# A nanobody at the serine helix of HPr

A serine sits just ahead of a helix on our target, an HPr family phosphocarrier protein from Paenibacillus. The binder is a nanobody that covers this serine and its surroundings.

Target: MEKQFTIKNPQGIHARPAGAIMKKATEYANAQIMLEFNGRKVSAKSITGVLTLGMKAGDIITVSAEGDQAAEAIDAVGAVLETVLD

Starting nanobody: QVQLVESGGGLVQAGGTLKLSCAASGSISSLDEMAWYRQAPGKQRELVASITFDGITYYADSVKGRFTISKDNAENTLYLRMNSLKPEDTAVYYCKAIRVRGPGLYDYWGQGTQVTVSS

Here is the predicted structure of the unmutated complex.
């Protein structure tokens, strides 16, 4: 199960937004939540992994999940990706 | 405040194995993530591997299948087991810890340990 989301943060996903993504993703303890961009796929639960994607404003990110509450997890993490945090 | 001290570096021949340790001054179970980085002479510091508080790992492509990150919460120690070492793995290896508190993200770094792989 997967959906696409667009990065809204004007400065992209740096350390603070990456932390917010991780904190939201960890609310879904029994879901494996992945972010995919440019052929690279990382766990949304890893700040370091998320930062390696180099996501910038306007980039389209695929959020996928497996496990408990996968659909809800995708929507929740996707909403954070589309939130302007700084 | 978290203090990190790396050990276990040294000189090893290509194909060899090393195990790095990073001792933390406090409980690592309260840290959101820990990682190993490395910096070769004249190059930027680069991520090697990371592990979250609940055990999710990430590896740089250059080390996948050869390196293993792990941690021991009882010993407050992060590890990097390095197999099949290559000369291009020569670098200073740094331990990093991340703590997220509210909107704040705090990084802690060790001083580094030298790994030298001879051909």
């Amino acid at each position: 199960m997967e959906k696409q989301f667009t990065i809204k943060n004007p400065q992209g996903i740096h350390a603070r937004p990456a932390g917010a993504i991780m904190k939201k993703a960890t609310e879904y303890a029994n879901a494996q939540i992945m972010l995919e961009f440019n052929g690279r796929k990382v766990s949304a639960k890893s700040i370091t992994g998320v930062l390696t994607l180099g996501m910038k404003a306007g980039d389209i990110i695929t959020v996928s999940a497996e496990g408990d509450q996968a659909a809800e997890a995708i929507d929740a993490v996707g909403a954070v990706l589309e939130t302007v945090l700084d | 405040q978290v203090q990190l001290v790396e050990s276990g570096g040294g000189l090893v021949q290509a194909g060899g194995t090393l195990k790095l340790s990073c001792a933390a001054s406090g409980s690592i179970s309260s840290l959101d993530e820990m990682a190993w980085y490395r910096q070769a002479p004249g190059k930027q510091r680069e991520l090697v591997a990371s592990i979250t508080f609940d055990g999710i790992t990430y590896y740089a492509d250059s080390v996948k299948g050869r390196f293993t990150i792990s941690k021991d919460n009882a010993e407050n120690t992060l590890y990097l087991r390095m197999n099949s070492l290559k000369p291009e793995d020569t670098a200073v290896y740094y331990c990093k810890a991340i703590r997220v508190r509210g909107p704040g993200l705090y990084d802690y770094w060790g001083q580094g340990t030298q790994v030298t792989v001879s051909s």

Numbering runs sequentially along each chain rather than by an antibody scheme. All structures here are computed, and each effect comes from a model's rating of the interface, not from measurement. Every variant is built on and compared with the template, the best design so far.

## 1. Positions 32, 52 and 100

What happens with D to S at position 32, T to S at position 52 and V to I at position 100? In CDR1, D32 touches target M22 and forms a salt bridge with K23. In CDR2, T52 meets target S46, and in CDR3, V100 meets M22 and K23.

Prediction: The variant scores below the template. It has no reliable pose, and the three mutations cannot be judged separately.

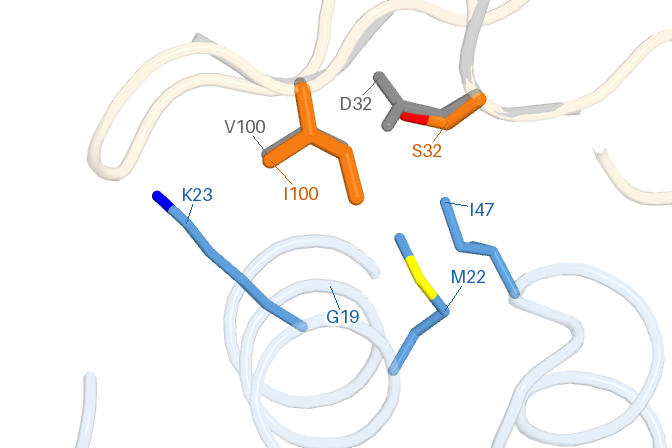
V to I at position 100 and D to S at position 32 near target G19, M22, K23 and I47, with old side chains gray, new ones orange and target residues blue. These views use one predicted model apiece and draw its polar contacts as dashes; the text counts only contacts that most of the models share.

## 2. Positions 33, 52 and 56

How about E to R at position 33, T to Y at position 52 and I to V at position 56? In CDR1, E33 hydrogen-bonds to target S46 and T48 and to the backbone of I47 and T48. Binder T52 touches S46, and I56 in CDR2 touches target K45.

Prediction: Predicted affinity decreases sharply, and no pose is credible. The charge reversal is a suspect, but it comes with two other changes.

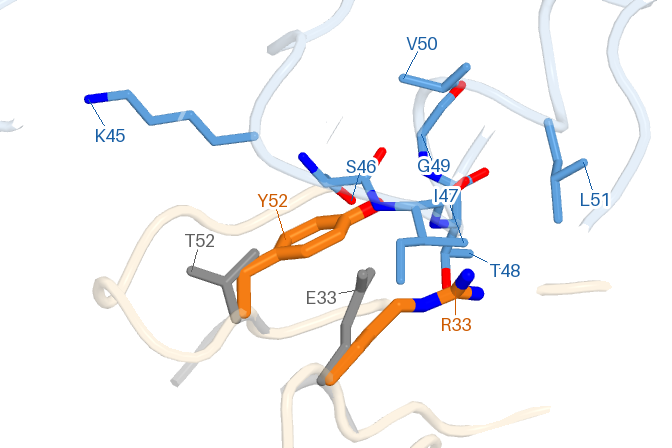
E to R at position 33 and T to Y at position 52, overlaid on the template's pose near target K45 through L51.

## 3. Position 33

What does E to Q at position 33 do alone? Glutamine is close in shape to the glutamate that bonds with target S46, I47 and T48, but carries no charge.

Prediction: This variant scores far below the template, with its placement uncertain. A helix begins with unpaired backbone NH groups and a partial positive charge, so a carboxylate probably suits this spot much better than an amide.

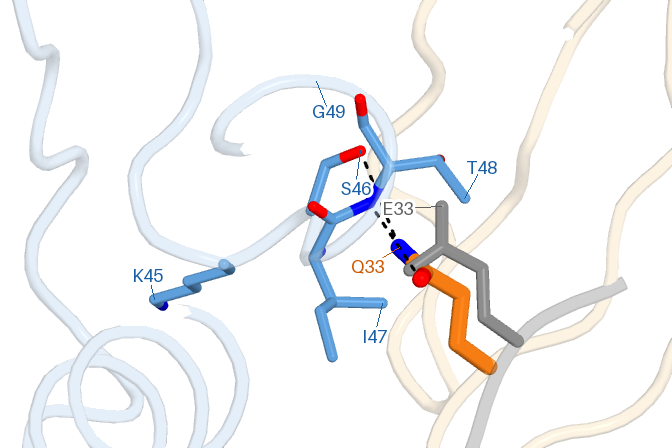
E to Q at position 33 beside target K45 through G49.

## 4. Position 33

And E to A at position 33? A methyl group replaces the side chain that reaches target S46, I47 and T48.

Prediction: Predicted affinity again decreases steeply, without a dependable pose. Alanine cannot crowd the site, which suggests that the missing carboxylate is the problem.

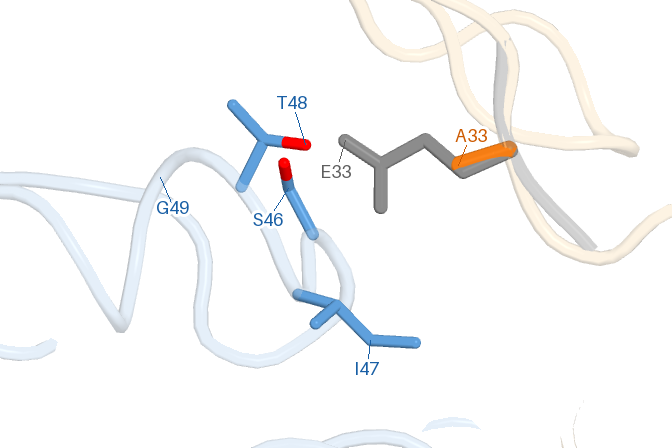
E to A at position 33, overlaid on the template's pose near target S46 through G49.

## 5. Position 58

What follows from Y to F at position 58, in CDR2? The tyrosine hydrogen-bonds to target R40 and rests against target V42 and T52.

Prediction: Predicted affinity increases, and this variant becomes the template. F58 gives up the R40 bond, keeps the other contacts and adds target G49. Without its hydroxyl, the ring may settle closer to the helix, where glycine leaves room.

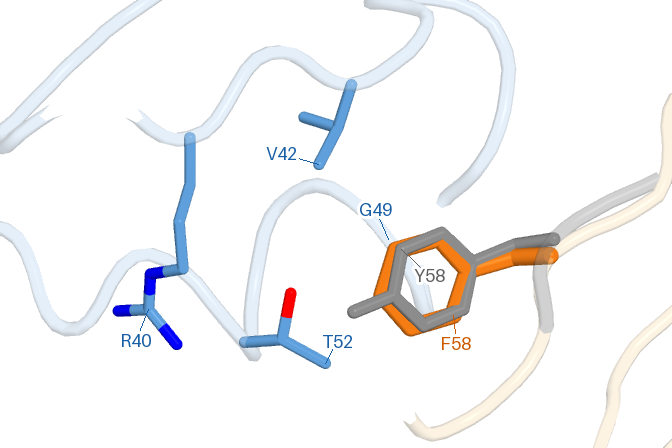
Y to F at position 58 among target R40, V42, G49 and T52.

## 6. Positions 98, 102 and 105

How does CDR3 take I to F at position 98, G to I at position 102 and L to E at position 105? I98 touches target I47, L105 touches A15 and I47, and G102 has no stable partner.

Prediction: The variant lands far below the template and cannot be placed with confidence. A charge beside nonpolar I47 could be costly, as could added bulk or a stiffer loop.

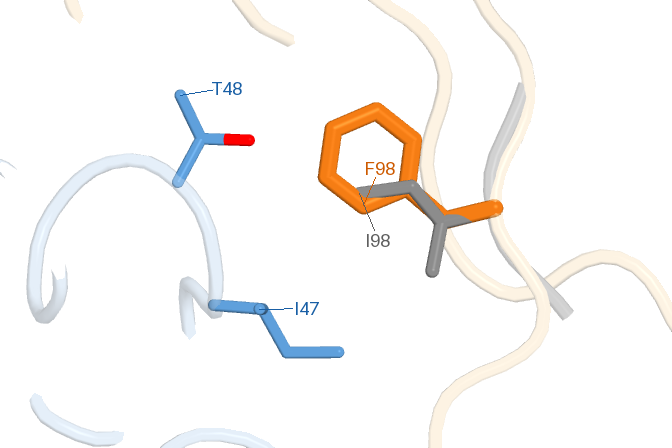
I to F at position 98, overlaid on the template's pose near target I47 and T48.

## 7. Position 32

What about D to N at position 32? In this template, the aspartate's only contact is target M22.

Prediction: Predicted affinity is essentially unchanged, so the template stays. N32 just grazes M22, and binder I98 loses target I47. The negative charge seems dispensable here.

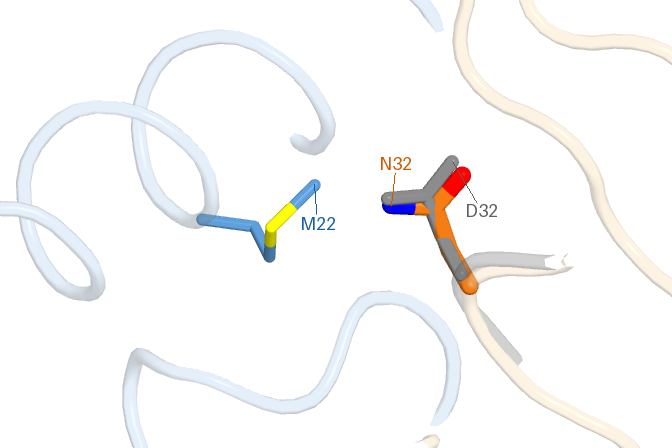
D to N at position 32 beside target M22.

## 8. Positions 52, 58 and 98

Where do T to S at position 52, F to Y at position 58 and I to Y at position 98 lead? Binder T52 touches target S46, F58 covers target V42, G49 and T52, and I98 meets I47.

Prediction: The combination scores below the template. Y98 keeps I47, but S52 only brushes K45 and Y58 has no lasting contact. Elsewhere, binder I56 trades target K45 for S43, L105 trades I47 for R16, V100 leaves K23, and F53 gains T26. The binder appears to shift, though no single mutation can be blamed.

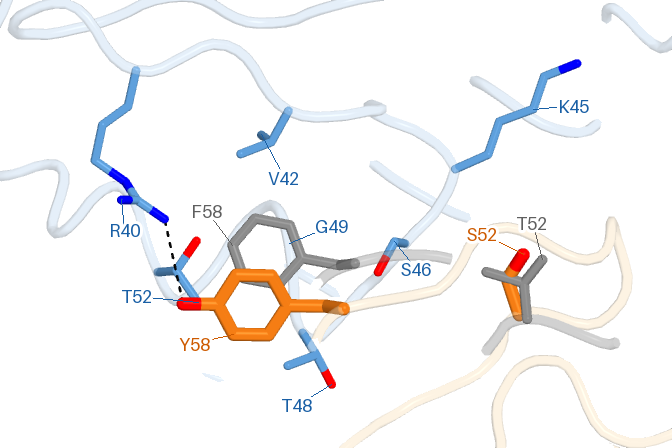
F to Y at position 58 and T to S at position 52 near target R40, V42, S46, G49 and T52.

## 9. Position 52

What is the effect of T to Q at position 52? The binder's threonine lies against target S46, which E33 also engages.

Prediction: A large decrease in predicted affinity follows, with no trustworthy pose. A longer side chain may crowd the hydrogen bonds around that serine.

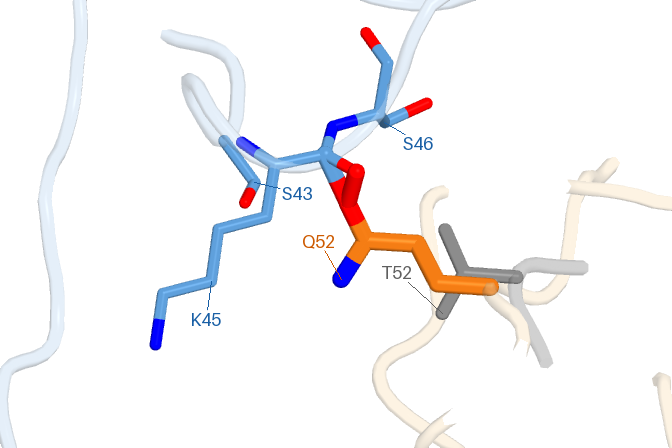
T to Q at position 52 near target S43, K45 and S46.

## 10. Position 56

How does I to P at position 56 fare? The isoleucine leans on target K45, whose long carbon chain offers a nonpolar surface.

Prediction: It scores far below the template, and the pose is unresolved. Proline has less reach and restricts the backbone, so it may both lose that contact and distort CDR2.

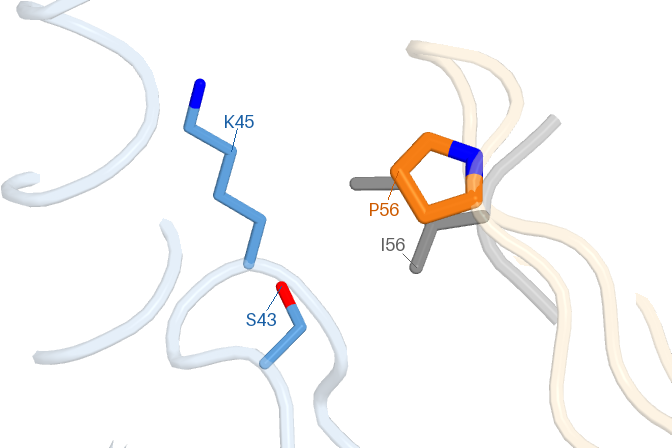
I to P at position 56 near target S43 and K45.

## 11. Positions 32, 99 and 106

What comes of D to N at position 32, R to L at position 99 and Y to T at position 106? D32 touches target M22, while R99 and Y106 in CDR3 make no consistent contact.

Prediction: The variant scores above the template and replaces it, carrying all three mutations forward. N32 lightly touches M22 and I47, and L99 and T106 stay off the target. Binder F58 loses target G49, and V100 loses K23. These contacts do not explain the gain. Since N32 alone is neutral, an indirect effect through CDR3 is plausible.

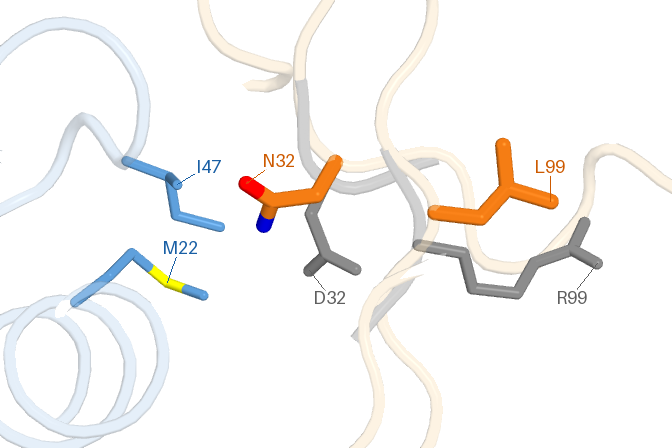
D to N at position 32 and R to L at position 99, with target M22 and I47.

## 12. Position 58

What changes with F to H at position 58? The phenylalanine currently contacts target V42 and T52.

Prediction: The variant scores about level with the template, which keeps F58. H58 touches target V42, S43 and G49 and hydrogen-bonds to the S43 backbone, while binder I56 also gains S43. These additions may offset losing target T52, so a compact polar ring seems acceptable.

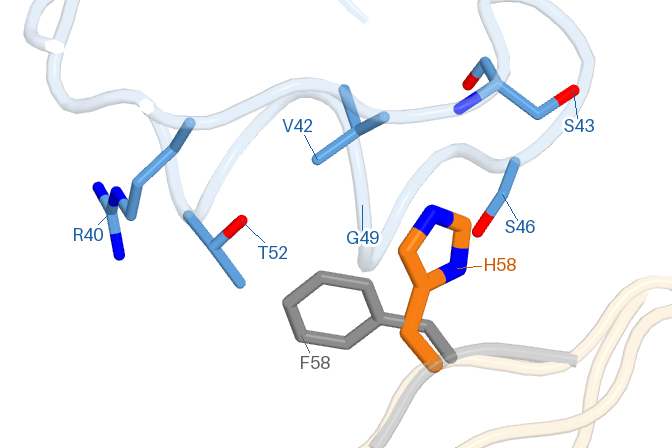
F to H at position 58 among target R40, V42, S43, G49 and T52.

## 13. Position 33

What does E to R at position 33 do by itself? The glutamate still holds its hydrogen bonds to target S46, I47 and T48.

Prediction: Predicted affinity decreases greatly, and no convincing pose emerges. Arginine probably fails because it offers positive charge and hydrogen-bond donors to a helix end already rich in donors.

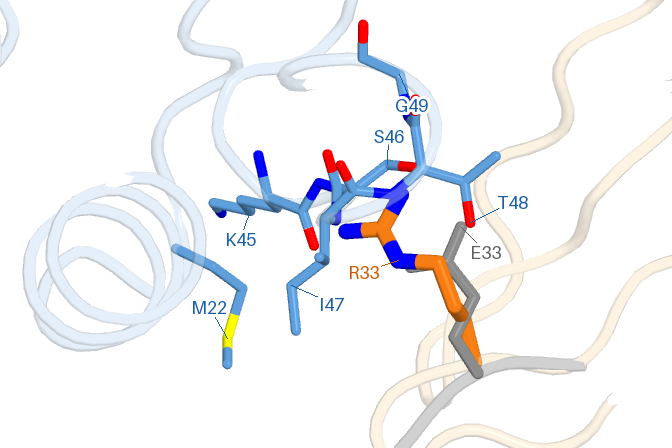
E to R at position 33, overlaid on the template's pose near target M22 and K45 through G49.

## 14. Position 32

How about N to Y at position 32? The asparagine makes only glancing contact with target M22 and I47.

Prediction: Predicted affinity increases, making this the new template. Y32 nestles against target M22, T26, K45 and I47 and hydrogen-bonds to the K45 backbone, while binder F58 regains G49. The ring likely fills space between the two helices, with its hydroxyl anchoring the far end.

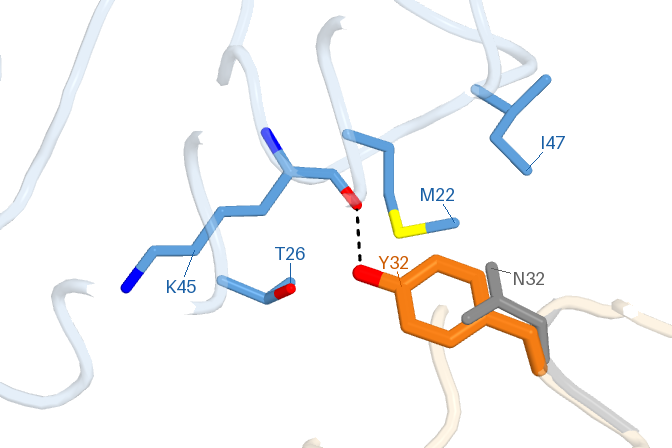
N to Y at position 32 among target M22, T26, K45 and I47.

## 15. Position 56

What happens with I to E at position 56? The isoleucine sits against positively charged target K45.

Prediction: The variant scores far below the template. E56 still touches K45 and hydrogen-bonds to S43, but forms no salt bridge, and binder F58 loses target G49 and T52. The new bond may come at the price of nonpolar packing across CDR2.

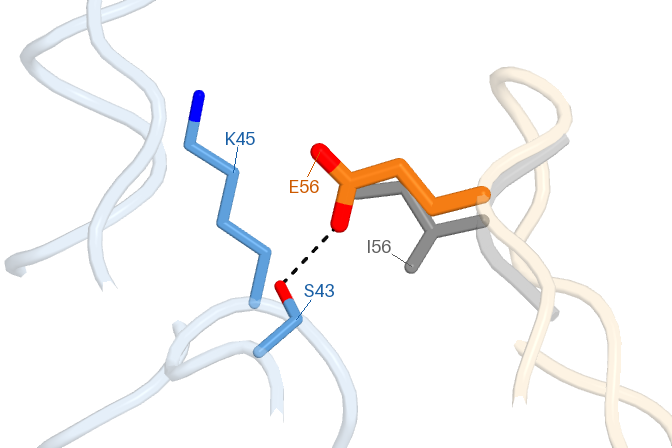
I to E at position 56 beside target S43 and K45.

## 16. Position 33

What about E to T at position 33? A short side chain with a hydroxyl replaces the glutamate bonded to target S46, I47 and T48.

Prediction: Predicted affinity decreases heavily, leaving the pose in doubt. Threonine can form hydrogen bonds, but presumably lacks the reach and charge for this network.

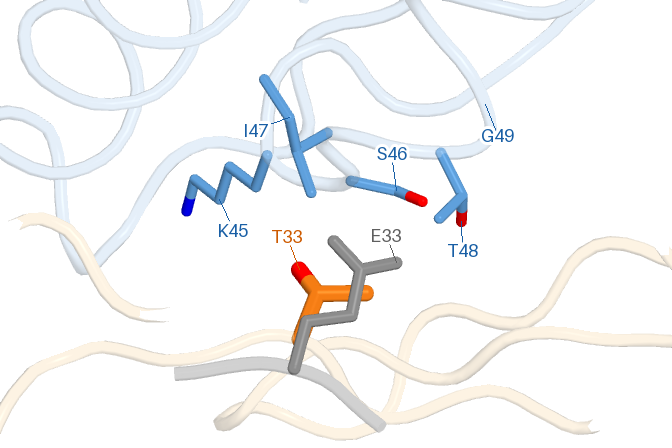
E to T at position 33 near target K45 through G49.

## 17. Positions 32, 102 and 103

What results from Y to L at position 32, G to M at position 102 and P to R at position 103? Y32 contacts target M22, T26, K45 and I47. In CDR3, the G102 backbone now hydrogen-bonds to target K23, which P103 grazes.

Prediction: This variant falls far below the template. L32 only skims M22 and I47, neither M102 nor R103 holds a contact, and binder F58 loses G49. Losing the tyrosine's fit and altering the CDR3 turn may both contribute.

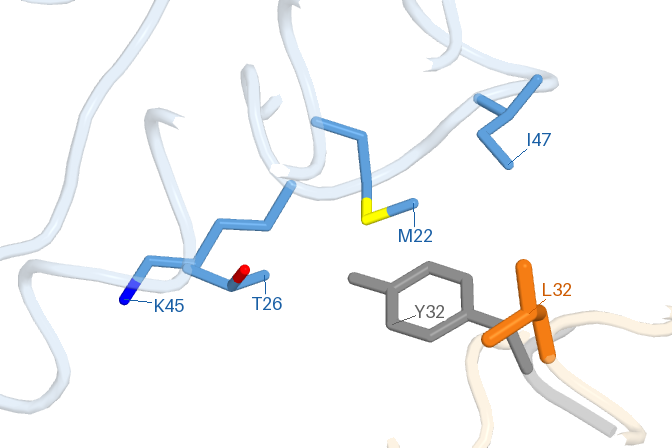
Y to L at position 32 among target M22, T26, K45 and I47.

## 18. Positions 32, 58 and 105

How do Y to W at position 32, F to R at position 58 and L to H at position 105 fare together? Y32 spans target M22, T26, K45 and I47, F58 covers target V42, G49 and T52, and L105 touches I47.

Prediction: Predicted affinity decreases drastically, with no reliable pose. Three packing sites change at once, so tryptophan itself cannot be judged.

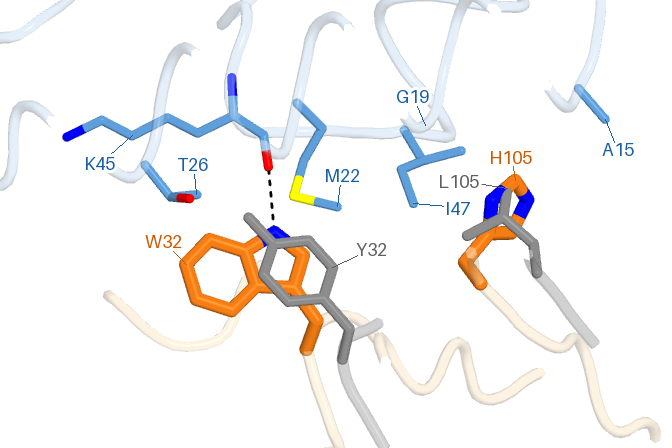
Y to W at position 32 and L to H at position 105 near target A15, M22, T26, K45 and I47.

## What this target wants

The best design is variant 14, which carries Y32, F58, L99 and T106. It scores far above the starting nanobody, and its predicted interface is confident.

Final nanobody: QVQLVESGGGLVQAGGTLKLSCAASGSISSLYEMAWYRQAPGKQRELVASITFDGITFYADSVKGRFTISKDNAENTLYLRMNSLKPEDTAVYYCKAILVRGPGLTDYWGQGTQVTVSS

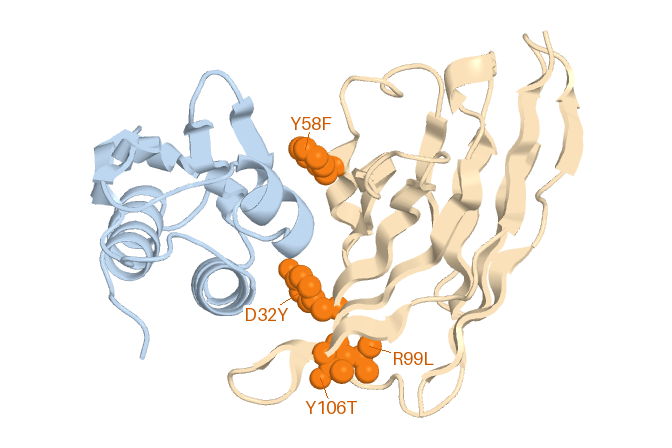
The final complex, with the target pale blue, the binder pale orange and side chains that differ from the start as orange spheres.

Above all, the predictions favor glutamate at binder position 33, facing target S46, I47 and T48 at the start of the helix. Q, A, R and T each bring a large decrease in predicted affinity.

Around that anchor, they favor tyrosine at position 32, reaching target M22, T26, I47 and the K45 backbone. At position 58 they favor a compact ring over target V42 and G49, either phenylalanine or histidine. They also favor keeping binder T52 against S46 and I56 against K45, and avoiding glutamine at the former and proline or glutamate at the latter.

The remaining contacts are less well tested. Binder I98 and L105 cover target I47 and the G102 backbone bonds to K23, but these positions change only in combinations. Framework L47 and CDR2 S50 touch target T48 and are never varied. L99 and T106 accompany a predicted gain without touching the target, and their separate roles remain unknown.